The target is a bacterial 8-oxo-dGTP diphosphatase: MEFTEIDTRLAAYAVVVERGEVLLSWFNGSEPGWTLPGGGVEFGETVEDAVVREVREETGFDVAVGAPLTTFTTWSTEGPRPFRSVRIVYLATVVGGTLGTLEVGGTTDRAAWIALDQLDAAGPRSAIVDIGLTATGDPRQPDSVGDRAAKTRPDLPH

The starting binder is a nanobody, numbered sequentially along its chain: EVQLLESGGGEVQPGGSLRLSCAASGSSISNYFMSWYRQAPGKQREWVSTILTDGATHYAESVKGRFTISRDNAKNTLYLQMSSLRAEDTAVYYCARADVTGRTGKGGRAYWGQGTLVTVKP

Predicted starting complex, target first:
Amino acid sequence: MEFTEIDTRLAAYAVVVERGEVLLSWFNGSEPGWTLPGGGVEFGETVEDAVVREVREETGFDVAVGAPLTTFTTWSTEGPRPFRSVRIVYLATVVGGTLGTLEVGGTTDRAAWIALDQLDAAGPRSAIVDIGLTATGDPRQPDSVGDRAAKTRPDLPH
Amino acid sequence: EVQLLESGGGEVQPGGSLRLSCAASGSSISNYFMSWYRQAPGKQREWVSTILTDGATHYAESVKGRFTISRDNAKNTLYLQMSSLRAEDTAVYYCARADVTGRTGKGGRAYWGQGTLVTVKP
């Protein structure tokens, strides 16, 4: 199989933890819930630039991108073309902006600081939230092939 | 002090219906994400449904189309209407409130009810 015969999505996300709270975005997809702010890396931008752009769009914050924490890769051969999703998770720190400034109104439900001890009561969350938070406390090796076997072409959060 | 009190659980036949209530006191529920969770014997607690502050509703795939979350802000009460009940819906059902805050908002703690048992019998 040639590389040009595979669809690949590259996405990047930020873990921002301050004062015992994590910055999350609410995803309104087929599996709704909290996810790390982030999204697809566009052609012509760096992975780190995508993190800054997506965090700004989803949360209103400007961030400085810090250490890469982990990667998370899934794939599927179902459908007309093989598909691969590569997600890269970075540590990031707020350097400007205010929550929700890019959304209509000041009390949007789209992004929030959530206390780490409240995550289990805040509604559903994507696995990437827990993967990212674990990586900040105890950075781990990139995910193995076994995790990919448990997932087919996922609904990807923004 | 915020308190959440669930009621409405009981035994039902497969295909039956129940409505669960979660009466809140000590604070309004209208400005918070409100959720239902359930825990079957020997299993981890799992998310069932959430209603957002703007009234948007979301459901776990296993209950979509059968359960309806709603709230009555005047009565400060959260509801879960359950229909087409199945044996796998047997669980203790909990309501939960988490403070979803911005940096300048009021940080808070999670509040959980004590739970109400739903048993679906063959």
């Amino acid at each position: 199989m040639e590389f040009t015969e595979i669809d690949t999505r590259l996405a990047a996300y930020a873990v921002v933890v301050e004062r015992g709270e994590v910055l999350l975005s609410w995803f309104n997809g087929s599996e709704p819930g909290w996810t790390l702010p982030g999204g697809g890396v566009e052609f012509g931008e760096t992975v780190e630039d995508a993190v800054v752009r997506e965090v700004r769009e989803e949360t209103g914050f400007d961030v400085a991108v810090g250490a890469p924490l982990t990667t998370f890769t899934t794939w599927s051969t179902e459908g007309p073309r093989p598909f691969r999703s590569v997600r890269i998770v970075y540590l990031a720190t707020v350097v400007g902006g205010t929550l929700g400034t890019l959304e209509v109104g000041g009390t949007t439900d789209r992004a929030a600081w959530i206390a780490l001890d409240q995550l289990d009561a805040a509604g559903p969350r994507s696995a990437i939230v827990d993967i990212g938070l674990t990586a900040t406390g105890d950075p781990r090796q990139p995910d193995s092939v076994g995790d990919r076997a448990a997932k087919t072409r996922p609904d990807l959060p923004h | 002090e915020v308190q959440l009190l669930e009621s409405g659980g009981g035994e039902v036949q497969p295909g039956g219906s129940l409505r669960l209530s979660c009466a809140a006191s000590g604070s309004s529920i209208s400005n918070y994400f409100m959720s239902w969770y359930r825990q079957a014997p020997g299993k981890q607690r799992e998310w069932v449904s959430t209603i957002l502050t703007d009234g948007a509703t979301h459901y776990a795939e296993s209950v979509k189309g059968r359960f309806t979350i709603s709230r009555d802000n005047a009565k400060n009460t959260l509801y879960l209407q359950m229909s087409s009940l199945r044996a796998e819906d047997t669980a203790v059902y909990y309501c939960a409130r988490a403070d979803v805050t911005g940096r300048t908002g009021k940080g808070g703690r999670a509040y959980w009810g004590q739970g109400t048992l739903v048993t679906v019998k063959p």

The site includes an aromatic patch at target Trp26 and Trp34, and a stretch from target Asp120 to Pro124, where a helix runs into a loop of small residues. The nanobody initially meets the patch with Phe33, Leu52, His58 and Val100, and the stretch with Ala98 and the framework residues Tyr37, Trp47 and Trp112. Its CDR3 loop also reaches target Glu18 and Trp113 through Arg103. All structures and binding effects described here come from computation, not experiment. Each mutant is built on and compared with the incumbent, the best design so far.

## Lys106Pro

Lys106Pro, in CDR3, is predicted to be harmful and is dropped. The lysine has no lasting contact with the target, yet with proline the nanobody cannot be placed reliably. Proline may restrict the loop's shape, or the lost positive charge may matter.

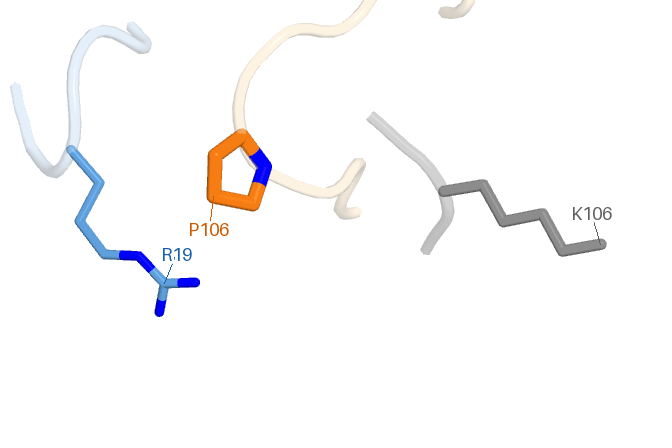
Lys106Pro is overlaid on the incumbent's pose near target Arg19, with the old side chain gray, the new one orange and the target residue blue. Each close-up shows one of several predicted models, with close polar atoms joined by dashes; only those that persist from model to model count as bonds in the text.

## His58Tyr

The CDR2 mutant His58Tyr is predicted to bind more tightly and becomes the incumbent. Like histidine, tyrosine rests against target Trp26 and Pro32 and hydrogen-bonds to target Asn28. The nanobody shifts, however, and the backbone of its Arg109 gains a hydrogen bond to target Gln118. The benefit may come from how the larger ring seats the whole binder.

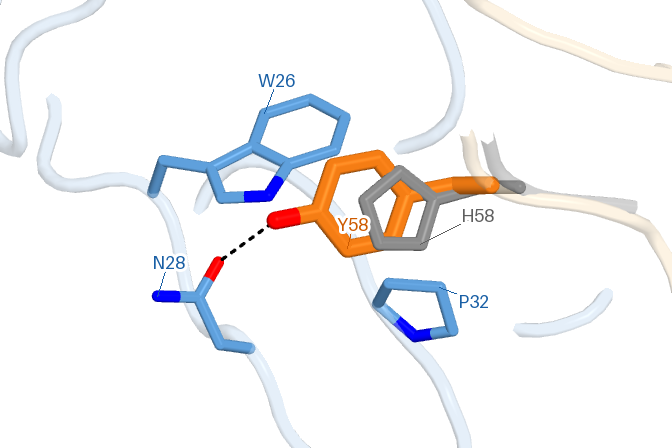
His58Tyr is shown with target Trp26, Asn28 and Pro32.

## Asp54Tyr

Asp54Tyr, also in CDR2, is predicted to be very harmful, so aspartate stays. It lies near the like-charged target Asp109 in the starting design, but has no steady partner in the incumbent. The mutant finds no dependable binding position. A bulky ring may fit poorly here, though no lost contact accounts for the result.

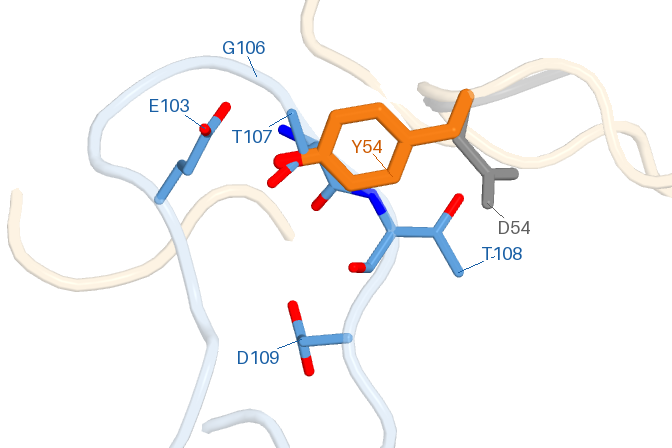
Asp54Tyr is overlaid on the incumbent's pose beside target Glu103 and Gly106 through Asp109.

## Ser35Asp

With Ser35Asp in CDR1, the nanobody is predicted to bind much more weakly, and the incumbent stands. Serine just grazes target Ala121, Ala122 and Gly123, whereas the mutant's placement is uncertain. These residues offer no positive charge to balance a carboxylate, and there is probably little room for a larger side chain.

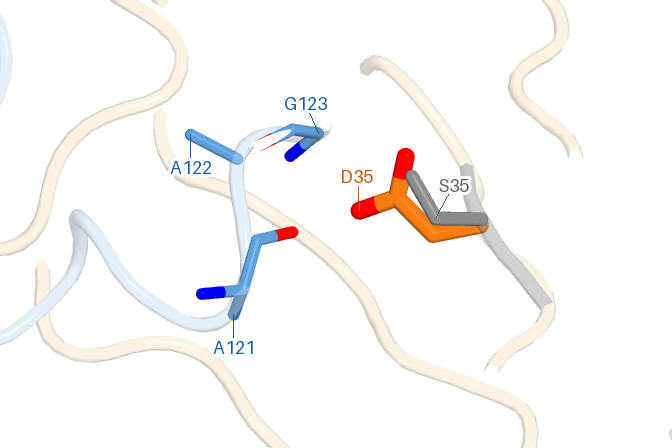
Ser35Asp is overlaid on the incumbent's pose beside target Ala121, Ala122 and Gly123.

## Gly105Arg

Gly105Arg, in CDR3, is predicted to be helpful and is carried forward. Neither residue holds a steady contact with the target, and the backbone hydrogen bond from binder Arg109 to target Gln118 is lost, so the contacts do not explain the gain. Added positive charge near an acidic target, or a less flexible loop, could contribute.

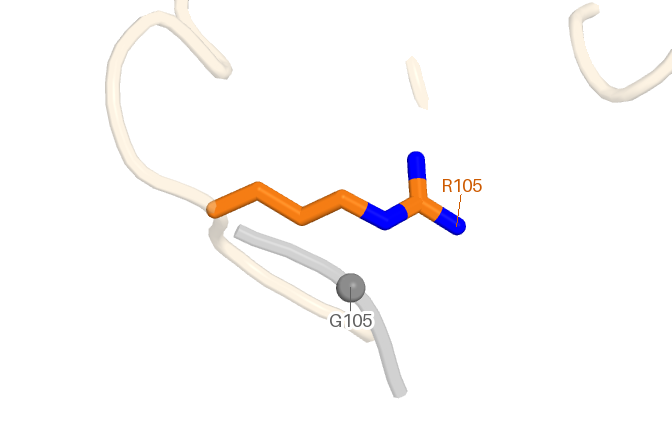
Gly105Arg is shown with the earlier binder overlaid on the new pose and no target residue close enough to draw.

## Arg103Tyr

The CDR3 mutant Arg103Tyr is predicted to bind far more weakly and is discarded. In this incumbent the arginine only brushes target Glu21, and with tyrosine no convincing bound arrangement emerges. So faint a contact hardly explains the loss, but the loop may have trouble accommodating a rigid ring.

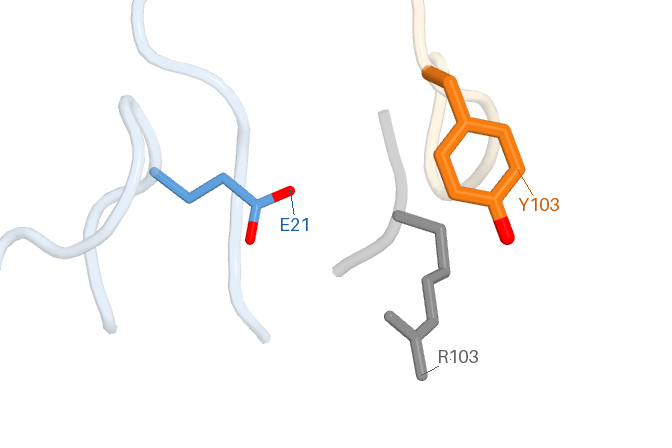
Arg103Tyr is overlaid on the incumbent's pose near target Glu21.

## Gly102Asn

Gly102Asn is predicted to weaken binding, so CDR3 keeps its glycine. That glycine makes a backbone-to-backbone hydrogen bond with Trp113, on a target strand, while asparagine has no persistent contact. Glycine's conformational freedom probably helps the loop approach the strand.

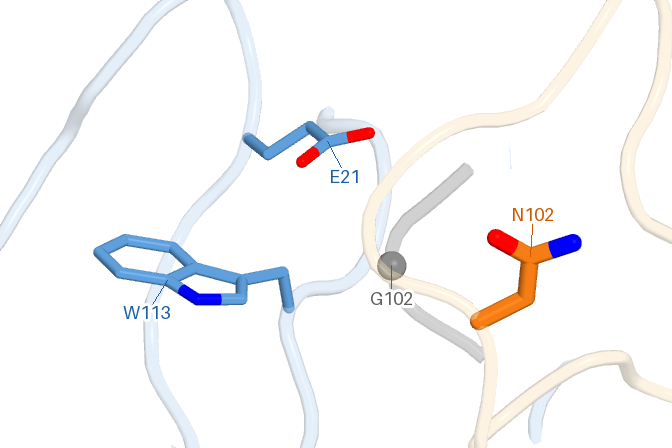
Gly102Asn is shown with target Glu21 and Trp113.

## Lys106Tyr

The substitution Lys106Tyr is predicted to be harmful and is not kept. Tyrosine lightly touches target Glu21, where lysine has no regular partner. However, the binder shifts, and its Asp99 and Gly108 lose their backbone hydrogen bonds to target Gln118. Taken with the proline mutant, this suggests that lysine helps indirectly, through charge or loop shape.

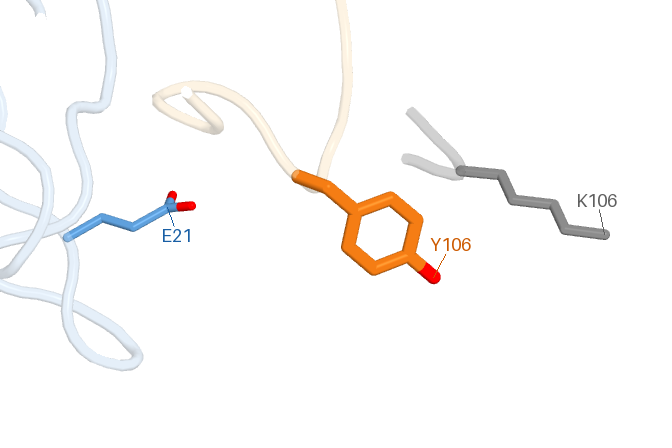
Lys106Tyr is shown near target Glu21, with the earlier binder overlaid on the new pose.

## Leu52Phe

With Leu52Phe in CDR2, the nanobody is predicted to bind much more tightly, and this mutant becomes the incumbent. Leucine at this stage packs only against target Arg110. Phenylalanine keeps that contact and also reaches target Trp26 and Trp34, whose flat faces plausibly suit a broad aromatic ring.

The surrounding contacts rearrange too. Binder Phe33 trades target Trp34 for target Ala122 and Gly123, while binder Tyr37 gains packing against target Ala121 and binder Ala96 loses it.

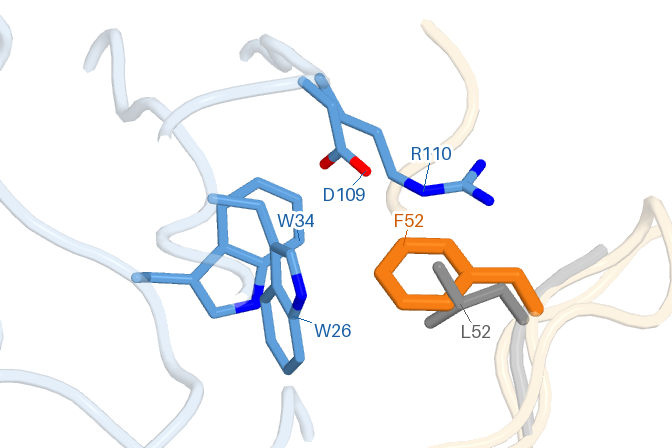
Leu52Phe is shown with target Trp26, Trp34, Asp109 and Arg110.

## Tyr58Ile

Tyr58Ile is predicted to be very harmful, and tyrosine remains. Its ring lies against target Trp26, Asn28 and Pro32, whereas the isoleucine mutant cannot be positioned with confidence. Since histidine also occupies this spot, the surface seems to prefer a flat ring to a branched aliphatic group.

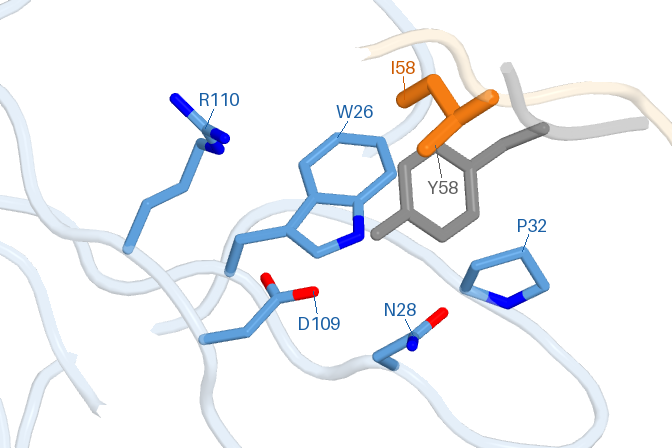
Tyr58Ile is shown with target Trp26, Asn28, Pro32, Asp109 and Arg110.

## Arg103Thr

Arg103Thr is predicted to be harmless but brings no gain, so the incumbent stays. Arginine now forms salt bridges with target Glu18 and Glu21, hydrogen-bonds to the backbone of that Glu18 and leans on target Trp113, though it also sits near the like-charged target Arg19. Threonine keeps none of these contacts.

In the mutant, binder Arg105 takes over the contacts with target Glu21 and Trp113, and binder Val100 gains packing against target Ala122. This compensation may explain why threonine is tolerated. Tyrosine, tried in an earlier incumbent, may have suffered more from its shape than from lacking a charge.

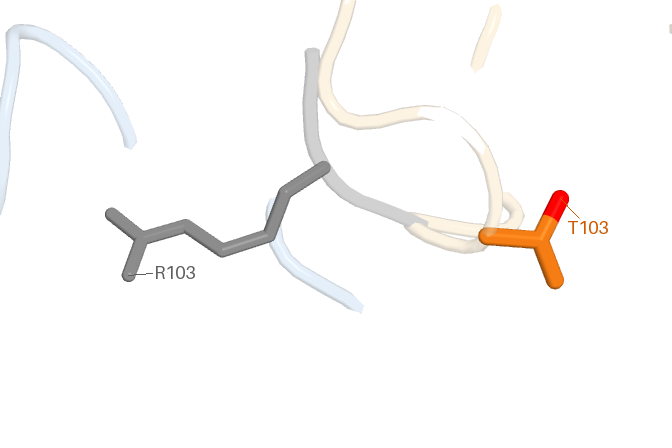
Arg103Thr is shown with the earlier binder overlaid on the new pose and no target residue near enough to draw.

## Gly108His

The CDR3 mutant Gly108His is predicted to bind about as tightly as the incumbent and is not adopted. Both residues hydrogen-bond to target Gln118 through their backbone, which probably explains why the side chain matters little. Binder Ala96 regains contact with target Ala121, without evident benefit.

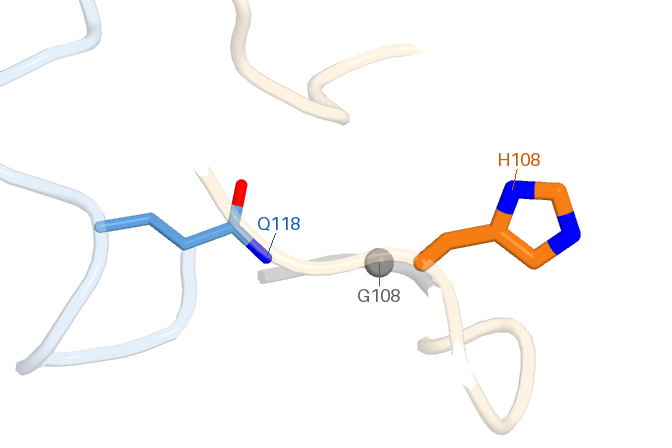
Gly108His is shown with target Gln118.

## Ala110Gln

Ala110Gln, late in CDR3, is predicted to be harmful and is set aside. Alanine sits against Gln118 on the target helix, while glutamine only skims target Asp117 and Gln118. Binder Phe33 gains packing against target Trp34 and binder Tyr58 a hydrogen bond to target Asp109, but these apparently do not make up for the small methyl group's close fit.

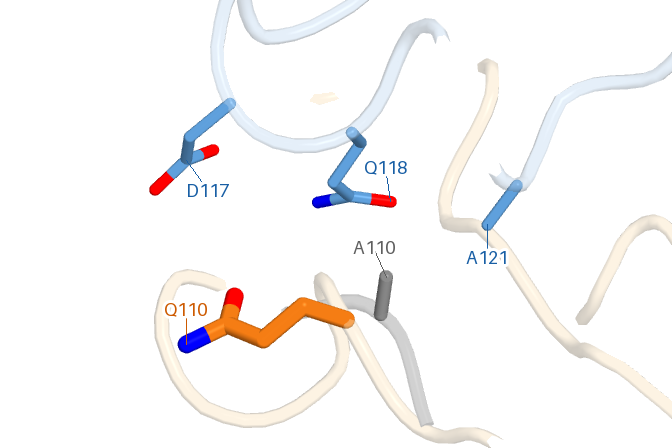
Ala110Gln is shown with target Asp117, Gln118 and Ala121.

## Arg109Lys

Predicted binding is essentially unchanged by Arg109Lys, and arginine is retained. Either residue at this CDR3 position makes only glancing contact with target Gln118. The substitution preserves the positive charge and seems to have little packing to disturb.

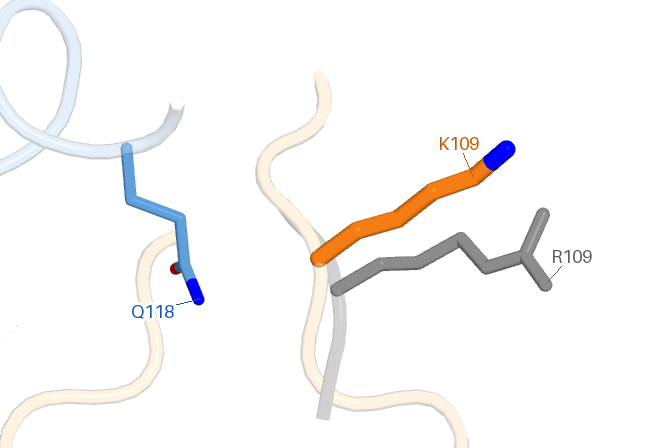
Arg109Lys is shown with target Gln118.

## Ser35Tyr

The Ser35Tyr mutant is predicted to bind far more weakly and is rejected. Serine scarcely reaches target Ala121 and Gly123. Tyrosine presses against target Ala122 and Gly123 and hydrogen-bonds to the backbone of that Ala122, and the backbone of binder Ala110 gains a bond to target Gln118.

In exchange, binder Phe33 leaves target Ala122 and Gly123 for target Trp34, and binder Tyr37 loses its packing against target Ala121. Tyrosine appears to make its contacts at its neighbors' expense. Together with the aspartate result, this suggests that position 35 needs to stay small.

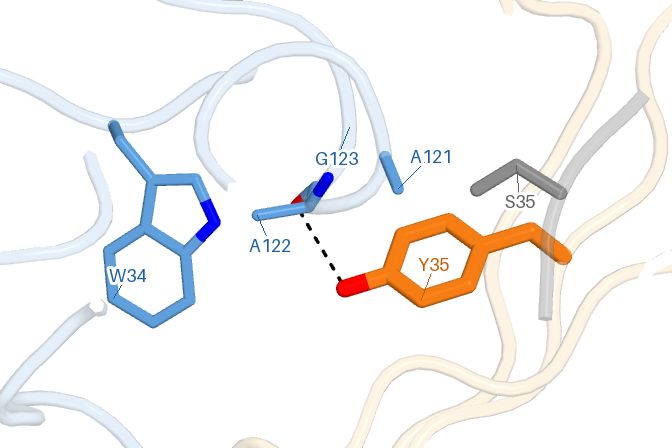
Ser35Tyr is shown with target Trp34, Ala121, Ala122 and Gly123.

## Thr104Gly

Thr104Gly is predicted to be harmless, with no advantage that would displace the incumbent. This CDR3 threonine only grazes target Glu21, and glycine makes no steady contact, so the side chain appears to contribute little.

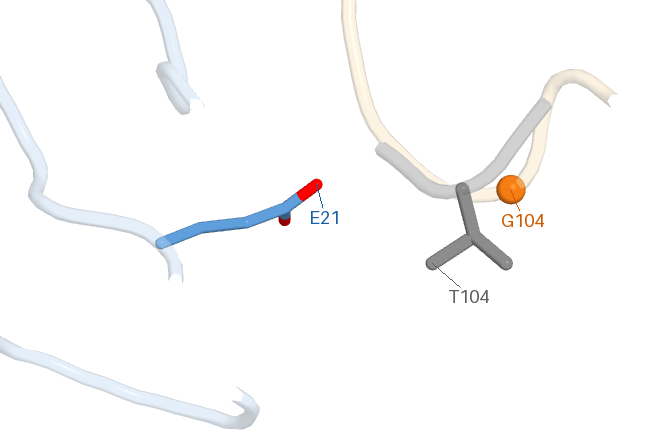
Thr104Gly is shown with target Glu21.

## Phe33Ile

With Phe33Ile in CDR1, predicted binding stays about level, and phenylalanine is kept. The ring contacts target Trp26, Ala122 and Gly123, of which isoleucine retains only Ala122. A hydrogen bond from binder Tyr58 to target Asp109, along with packing of binder Ala96 against target Ala121, may offset the loss.

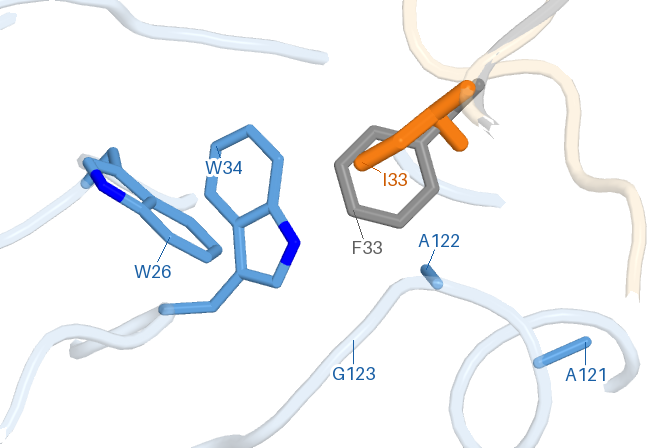
Phe33Ile is shown with target Trp26, Trp34 and Ala121 through Gly123.

## Phe52Val

Phe52Val is predicted to be very harmful and is dropped. Valine loses the ring's packing against target Trp26 and Trp34 and hardly reaches target Arg110. Binder Phe33 moves back from target Ala122 and Gly123 to target Trp34, and binder Ala96 again meets target Ala121. This largely reverses the rearrangement seen with Leu52Phe, supporting the idea that position 52 needs a ring's reach.

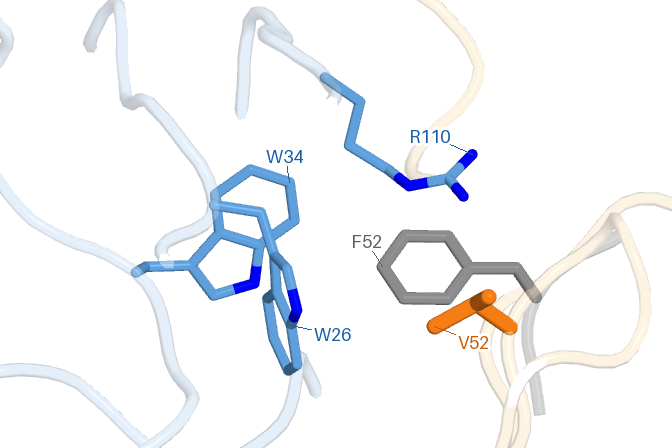
Phe52Val is shown with target Trp26, Trp34 and Arg110.

## The resulting design and the target's preferences

The best design carries His58Tyr, Gly105Arg and Leu52Phe, and is predicted, with a confidently modelled interface, to bind much more tightly than the start: EVQLLESGGGEVQPGGSLRLSCAASGSSISNYFMSWYRQAPGKQREWVSTIFTDGATYYAESVKGRFTISRDNAKNTLYLQMSSLRAEDTAVYYCARADVTGRTRKGGRAYWGQGTLVTVKP

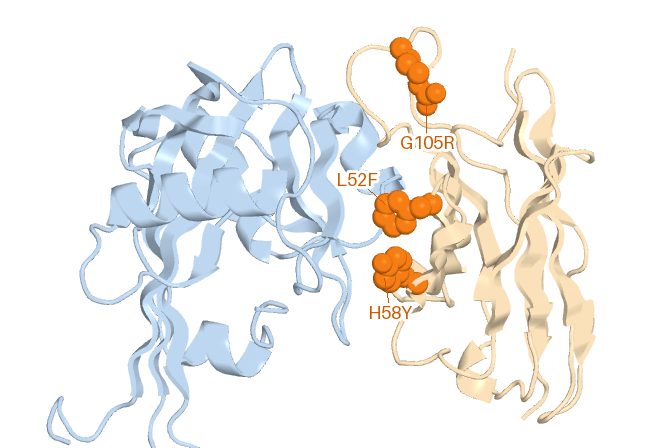
The whole complex is shown with the target pale blue, the binder pale orange and the side chains from Leu52Phe, His58Tyr and Gly105Arg as orange spheres.

Above all, the predictions favor aromatic rings in CDR2: phenylalanine at 52 against target Trp26, Trp34 and Arg110, and tyrosine at 58 against target Trp26, Asn28 and Pro32. Binder position 33 is more forgiving and accepts isoleucine. The framework's Tyr37, Trp47 and Trp112, together with Ala98 of CDR3, cover target Asp120 through Pro124, while binder Val100 meets target Trp34 and Ile114. None of these latter binder positions is tested by substitution.

In CDR3, the predictions favor glycine at 102, a small residue at 110, and a loop shape that lets the backbones of Asp99 and Gly108 bond to target Gln118. They also favor binder Arg105 and Lys106, although neither has a steady contact in the best design. An arginine reaching target Glu21 and Trp113 seems useful, and binder position 103 or 105 can supply it. Binder positions 104, 108 and 109 tolerate the substitutions tried.

The changes predicted to be most costly in the binder are branched aliphatic residues at 52 or 58, a larger or charged residue in place of Ser35, and tyrosine in place of Arg103 or of Asp54, which ends up in a salt bridge with target Arg110.